User: The target is antibiotic biosynthesis monooxygenase from Actinomycetes, possibly just one domain of it.

Target sequence: MLQAQPVGYWGDARLKAGVDAADVEKTMRAVMDIAREEPGYEMYAIYQSPDEIGSYRISERWVTGEDLRKHIENPDLYPYLGRFAETLDFSNAQWVHAVI

Starting minibinder: SRRERAREILEAFRRALDRAEERNGGDEAAYSVMKLFFKFFRQAVSRGNVPSAEFANEALRDIVRKNFSEEELEEFEPLFDEMEEQLEKLEEEQ

All structures and binding effects here are computational predictions, not experimental measurements.

Suppose I say that N49K in the binder would impair recognition of the target. True?

Expert: True, recognition is predicted to suffer greatly. N49 sits in a binder loop with no steady target contact, yet with lysine the complex cannot be modelled with confidence. The contacts don't explain this. The starting design remains the running best.

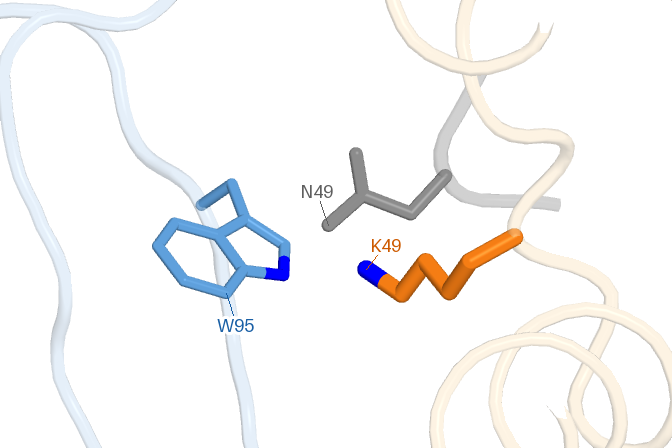
N49K laid onto the earlier pose near target W95, with the old side chain gray, the new one orange and target residues blue. These views use one predicted model apiece and draw its polar contacts as dashes; the discussion ignores those that don't recur across predictions.

User: If S32I were made, would you call the result a stronger or weaker binder?

Expert: Weaker, by prediction, so the change is dropped. S32, in the binder's second helix, just grazes target G82 and A85, and the isoleucine mutant has no reliable placement. A branched side chain may be too bulky so close to the target's helix.

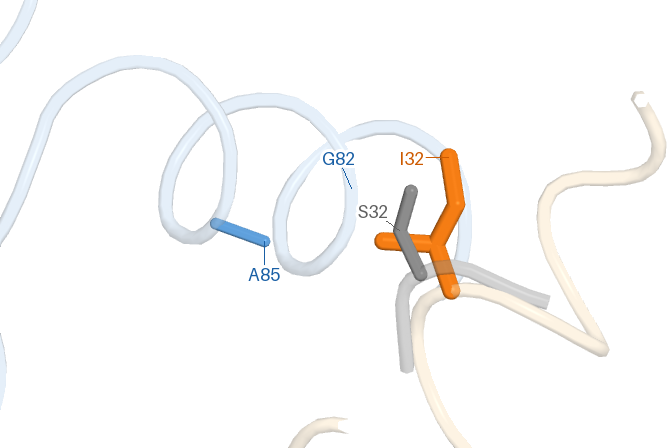
S32I with target G82 and A85.

User: Does a mutant with A29D and S52T gain or lose affinity?

Expert: It gains predicted affinity and becomes the running best. In the second helix, A29 only brushes target Y78, P79 and G82, whereas D29 rests against Y78 and P79. The binder's A30 also meets Y78. In the third helix, T52 keeps serine's packing on target W95 but loses its hydrogen bond to that residue's backbone. Closer packing around Y78 may be the benefit, though neither change can be credited alone.

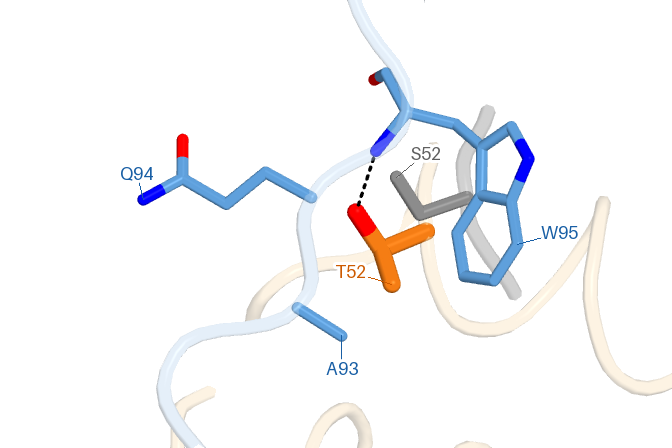
S52T with target A93, Q94 and W95.

User: N49Q together with E58W would impair recognition. Is that true?

Expert: Yes, the predicted impairment is severe, and neither change is kept. Binder N49 lightly touches target Q94, and E58, in the third helix, lightly touches target R69. Once both are replaced, no dependable binding arrangement emerges. Tryptophan removes a negative charge near that arginine, but the earlier lysine result makes position 49 a suspect too.

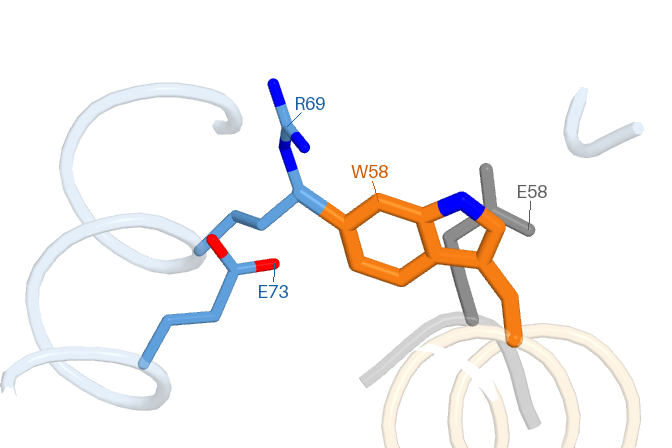
E58W with target R69 and E73.

User: Would S32G make a stronger or weaker binder?

Expert: Stronger, as modelled, and it is the new running best. In the preceding design, S32 presses on target G82, while glycine only skims G82 and A85. The gain comes even though binder K39 now lies near the like-charged target K16. Together with the isoleucine result, this suggests that less bulk here lets the helices settle together.

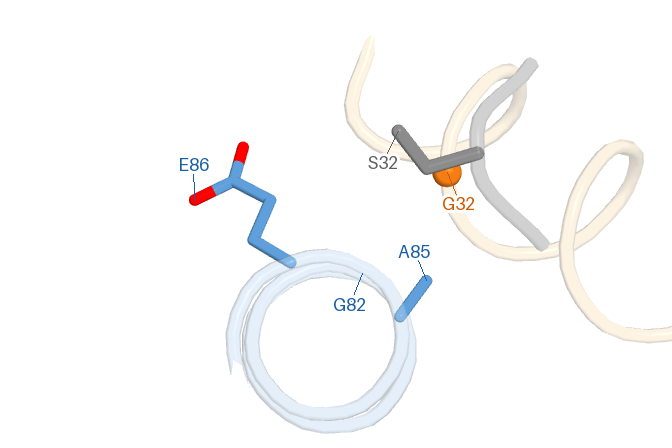
S32G with target G82, A85 and E86.

User: Tell me whether combining L36F, F55W and E58D gains or loses affinity.

Expert: It loses a great deal of predicted affinity and is set aside. In the running best, L36 lies against target F90, F55 nestles among target P6, I72 and W95, and E58 forms a salt bridge with target R69. The mutant's position on the target is uncertain. The larger rings may crowd the interface, and the shorter aspartate may not reach R69, but these effects cannot be separated.

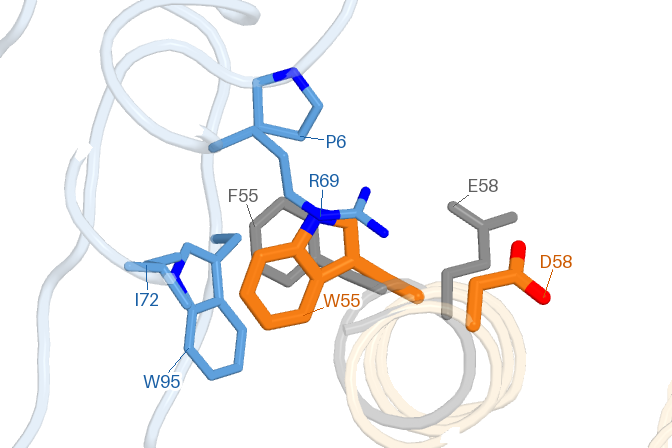
F55W and E58D laid onto the earlier pose, with target P6, R69, I72 and W95.

User: True or false: F37Y, K39Q and T52P together would impair recognition.

Expert: True, computed recognition declines, so the running best stands. Y37, in the second helix, keeps phenylalanine's contacts with target I72 and W95, and P52 still lies on W95. Q39 removes the like-charge pairing with target K16 and grazes A85, L88 and F90. Elsewhere, binder R47 and N67 gain hydrogen bonds to target N92 and Y78, and binder K66 packs against target E73. These contacts don't account for the decline. A hydroxyl in a hydrophobic patch or a proline in a helix could be costly.

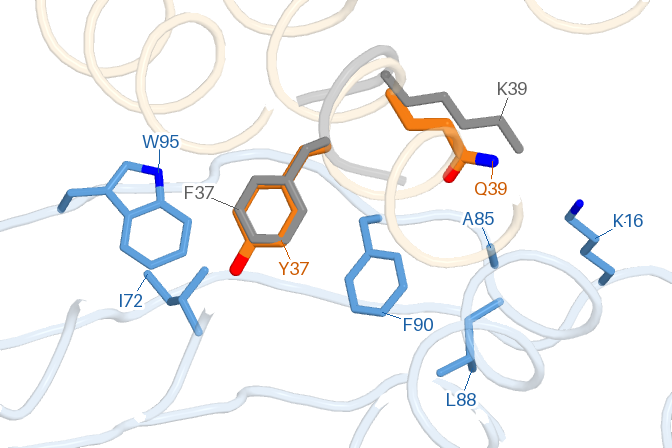
F37Y and K39Q with target K16, I72, A85, L88, F90 and W95.

User: With F37W, F55Q and A59S, is the binder stronger or weaker?

Expert: Much weaker in the predictions, and the changes are discarded. W37 still meets target I72 and W95, but Q55 only brushes P6, R69 and I72, giving up phenylalanine's packing. Further along the third helix, S59 hydrogen-bonds to target E73, where alanine grazed R69 and I72. Binder A30 loses target Y78, and binder K66 loses its salt bridge to E73. Polar glutamine probably suits this hydrophobic patch poorly, though it is not isolated.

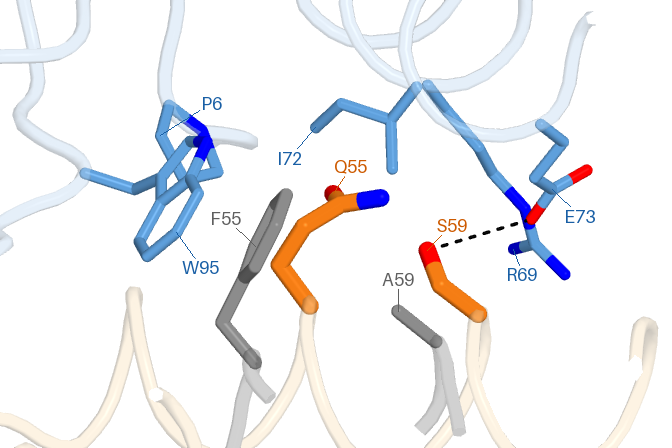
F55Q and A59S with target P6, R69, I72, E73 and W95.

User: Does pairing F37Y with F55W raise or lower affinity?

Expert: It lowers predicted affinity sharply, leaving the running best in place. Both residues keep their old partners, with Y37 adding target L81 and W55 adding target L68 and R69. Binder N67 also packs and hydrogen-bonds with target Y78, and binder K39 no longer lies near target K16. The loss isn't evident from these contacts, and touching more of the target need not mean fitting it better.

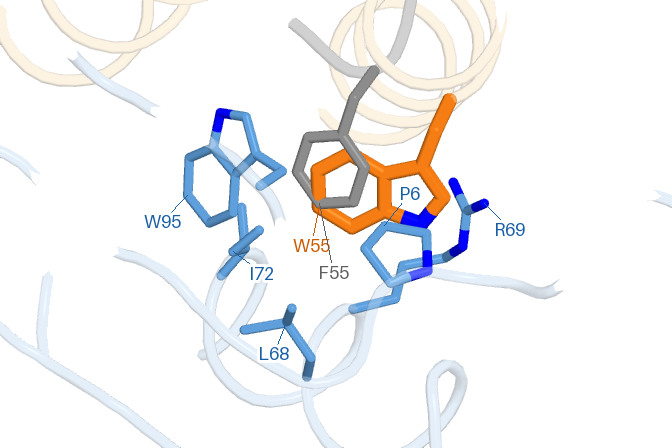
F55W with target P6, L68, R69, I72 and W95.

User: Suppose I claim that F37Y, F40L and F55L would impair recognition. True?

Expert: True, modelled recognition falls a long way, and this mutant is not carried forward. Y37 trades packing on target I72 and W95 for a hydrogen bond to the I72 backbone. In the second helix, F40 spans target F90, A93 and W95, while leucine reaches only W95. L55 keeps I72 and W95 and exchanges P6 for L68. Binder A59 and I63 gain contact with target I72 and Y78 respectively, but A30 loses Y78. Thinner hydrophobic packing at 37 and 40 is a plausible cause.

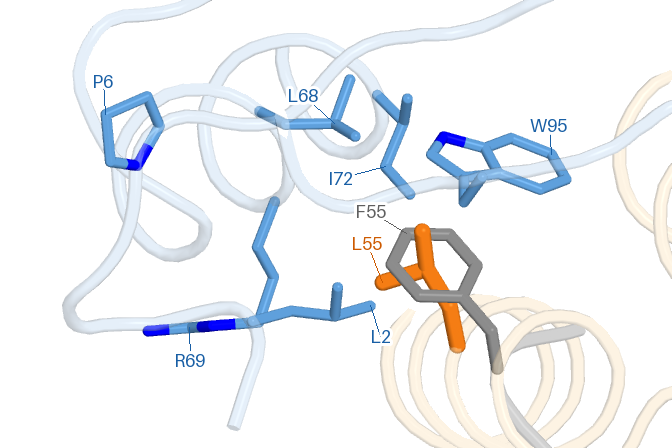
F55L with target L2, P6, L68, R69, I72 and W95.

User: Would you call a mutant with T52V and A59V stronger or weaker?

Expert: Far weaker, by prediction, so both changes are dropped. V52 sits on target W95 as threonine does. V59 grazes target E73 as well as alanine's R69 and I72, and binder F55 gains contact with R69. Such small shifts leave the drop unexplained, although valine lacks threonine's hydroxyl and favors helices less than alanine does.

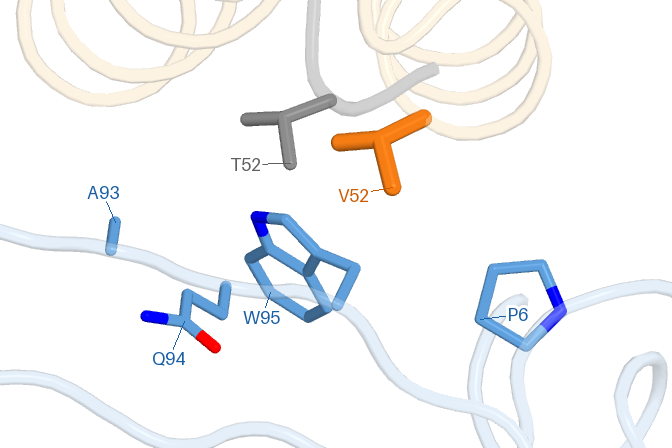
T52V with target P6, A93, Q94 and W95.

User: Tell me whether E22K with Q43D gains or loses affinity.

Expert: Neither; predicted affinity is about the same, and the running best is retained. Position 22, in the binder's first helix, has no steady target contact with either side chain. Q43, in the second helix, hydrogen-bonds to the backbone of target F90, which the shorter aspartate only brushes. That bond seems dispensable, unless K22 compensates indirectly.

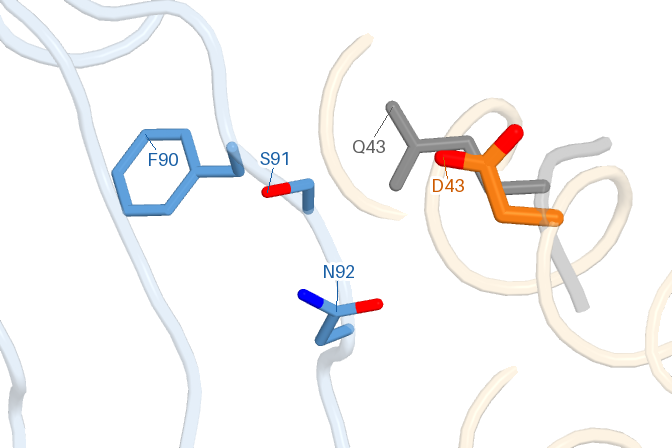
Q43D with target F90, S91 and N92.

User: L36F alone would impair recognition. True?

Expert: True, the predicted loss is large, and leucine stays. L36 packs from the second helix against target F90, whereas the phenylalanine mutant finds no convincing placement. A rigid ring probably doesn't fit the space that leucine fills. This change might also have been enough to sink the earlier mutant containing it.

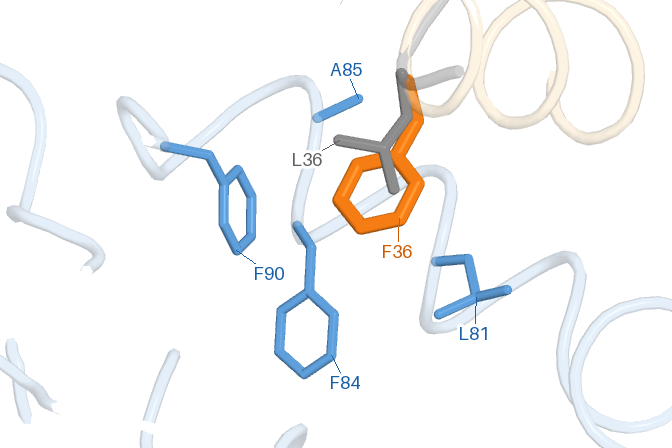
L36F with target L81, F84, A85 and F90.

User: If A30P, F55L and A56H were made, would the binder be stronger or weaker?

Expert: Stronger, as computed, and this becomes the running best. P30 keeps alanine's contact with target Y78. L55 holds on to target I72 and W95, leaves P6, and adds Y9 and R69. Where A56 just grazes W95, histidine packs against target Y9 and hydrogen-bonds to it.

Elsewhere, binder L36 gains target A85, F37 shifts from W95 to L81, and the P51 backbone hydrogen-bonds to W95, while D29 loses its packing on Y78 and P79. Reaching Y9 may drive the gain, but no change is isolated. F55L also appeared in a much poorer mutant, so its accompanying changes evidently matter.

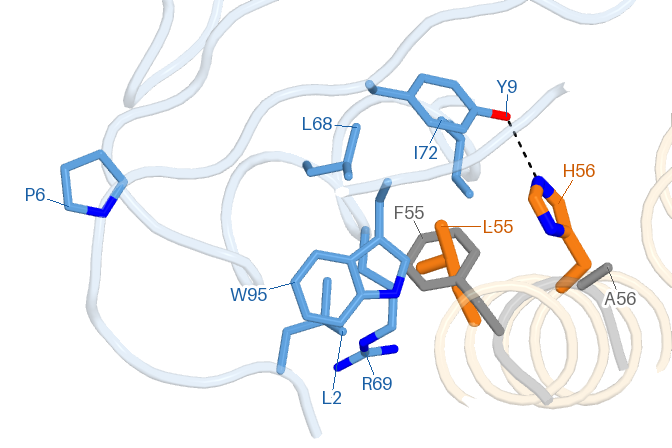
F55L and A56H with target L2, P6, Y9, L68, R69, I72 and W95.

User: Does V33A gain or lose affinity?

Expert: It gains predicted affinity and takes over as the running best. Alanine packs from the second helix on target Y78 and L81, just as valine does. Binder A59 loses contact with target E73, and binder D62 loses a salt bridge to target R69. The contacts offer no clear reason for the gain, but as at position 32, a smaller residue may allow a closer fit.

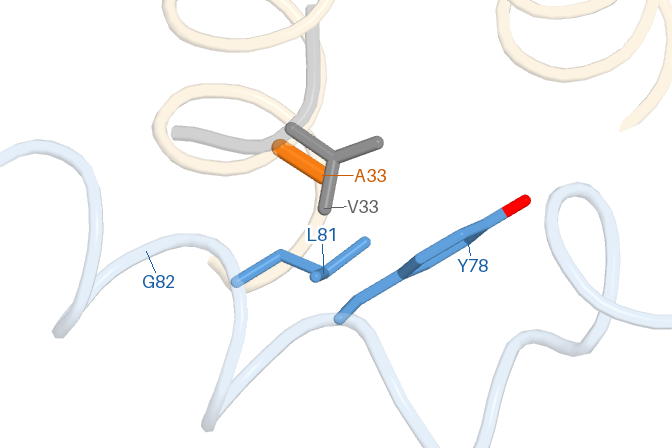
V33A with target Y78, L81 and G82.

User: D29F, P51I and I63M together would impair recognition. Is that so?

Expert: Yes, recognition is expected to weaken, and the changes are not kept. D29 rests on target P79 in the running best, but phenylalanine finds no steady partner. In the third helix, I51 still packs on target W95 but lacks the backbone hydrogen bond seen with proline, while M63 meets target Y78 as isoleucine does. Binder E58 gains a salt bridge to target R69. The contacts lost at 29 and 51 may outweigh it.

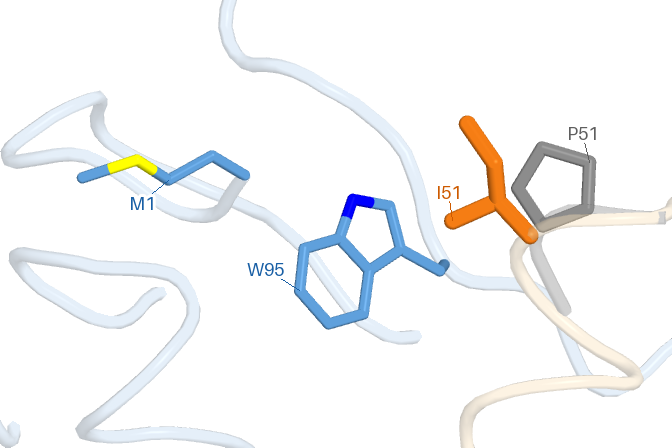
P51I with target M1 and W95.

User: Which design is best overall, and what does this target want from a binder?

Expert: The best carries A29D, A30P, S32G, V33A, S52T, F55L and A56H. It is predicted to bind far better than the start, with a confidently modelled interface.

Final sequence: SRRERAREILEAFRRALDRAEERNGGDEDPYGAMKLFFKFFRQAVSRGNVPTAELHNEALRDIVRKNFSEEELEEFEPLFDEMEEQLEKLEEEQ

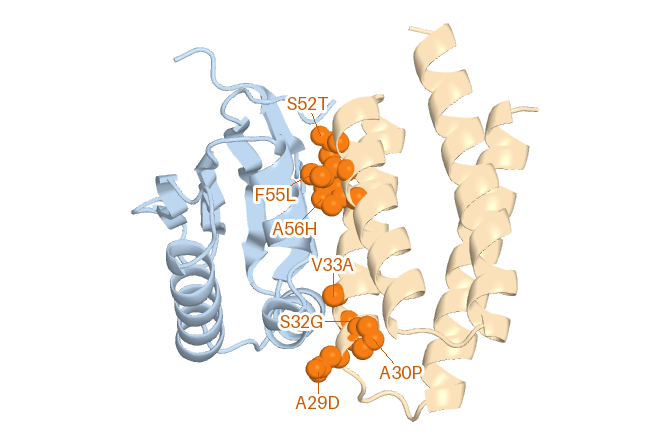
The whole final complex, with the target pale blue, the binder pale orange and side chains that differ from the start as orange spheres.

The predictions favor a largely hydrophobic face built from the binder's second and third helices. On the second, they favor very small residues, G32 and A33, against the target helix bearing Y78, L81 and G82. Next come leucine at 36 against target L81, A85 and F90, and phenylalanines at 37, against I72 and L81, and at 40, against F90 and A93.

On the third helix, binder P51 and T52 hydrogen-bond with target W95, and L55 fills the space among target Y9, R69, I72 and W95. Binder H56 offers target Y9 both a ring and a hydrogen bond, while A59 and I63 cover target I72 and Y78. Support for these choices comes from combined changes and modelled contacts, so it is less direct.

The clearest things to avoid are isoleucine at binder position 32, phenylalanine at 36 and lysine at 49. Tyrosine or tryptophan at 37, tryptophan or glutamine at 55, and leucine at 40 appear only in poorer mutants, always alongside other changes. Overall, the predictions favor a close fit over added bulk or extra polar contacts alone.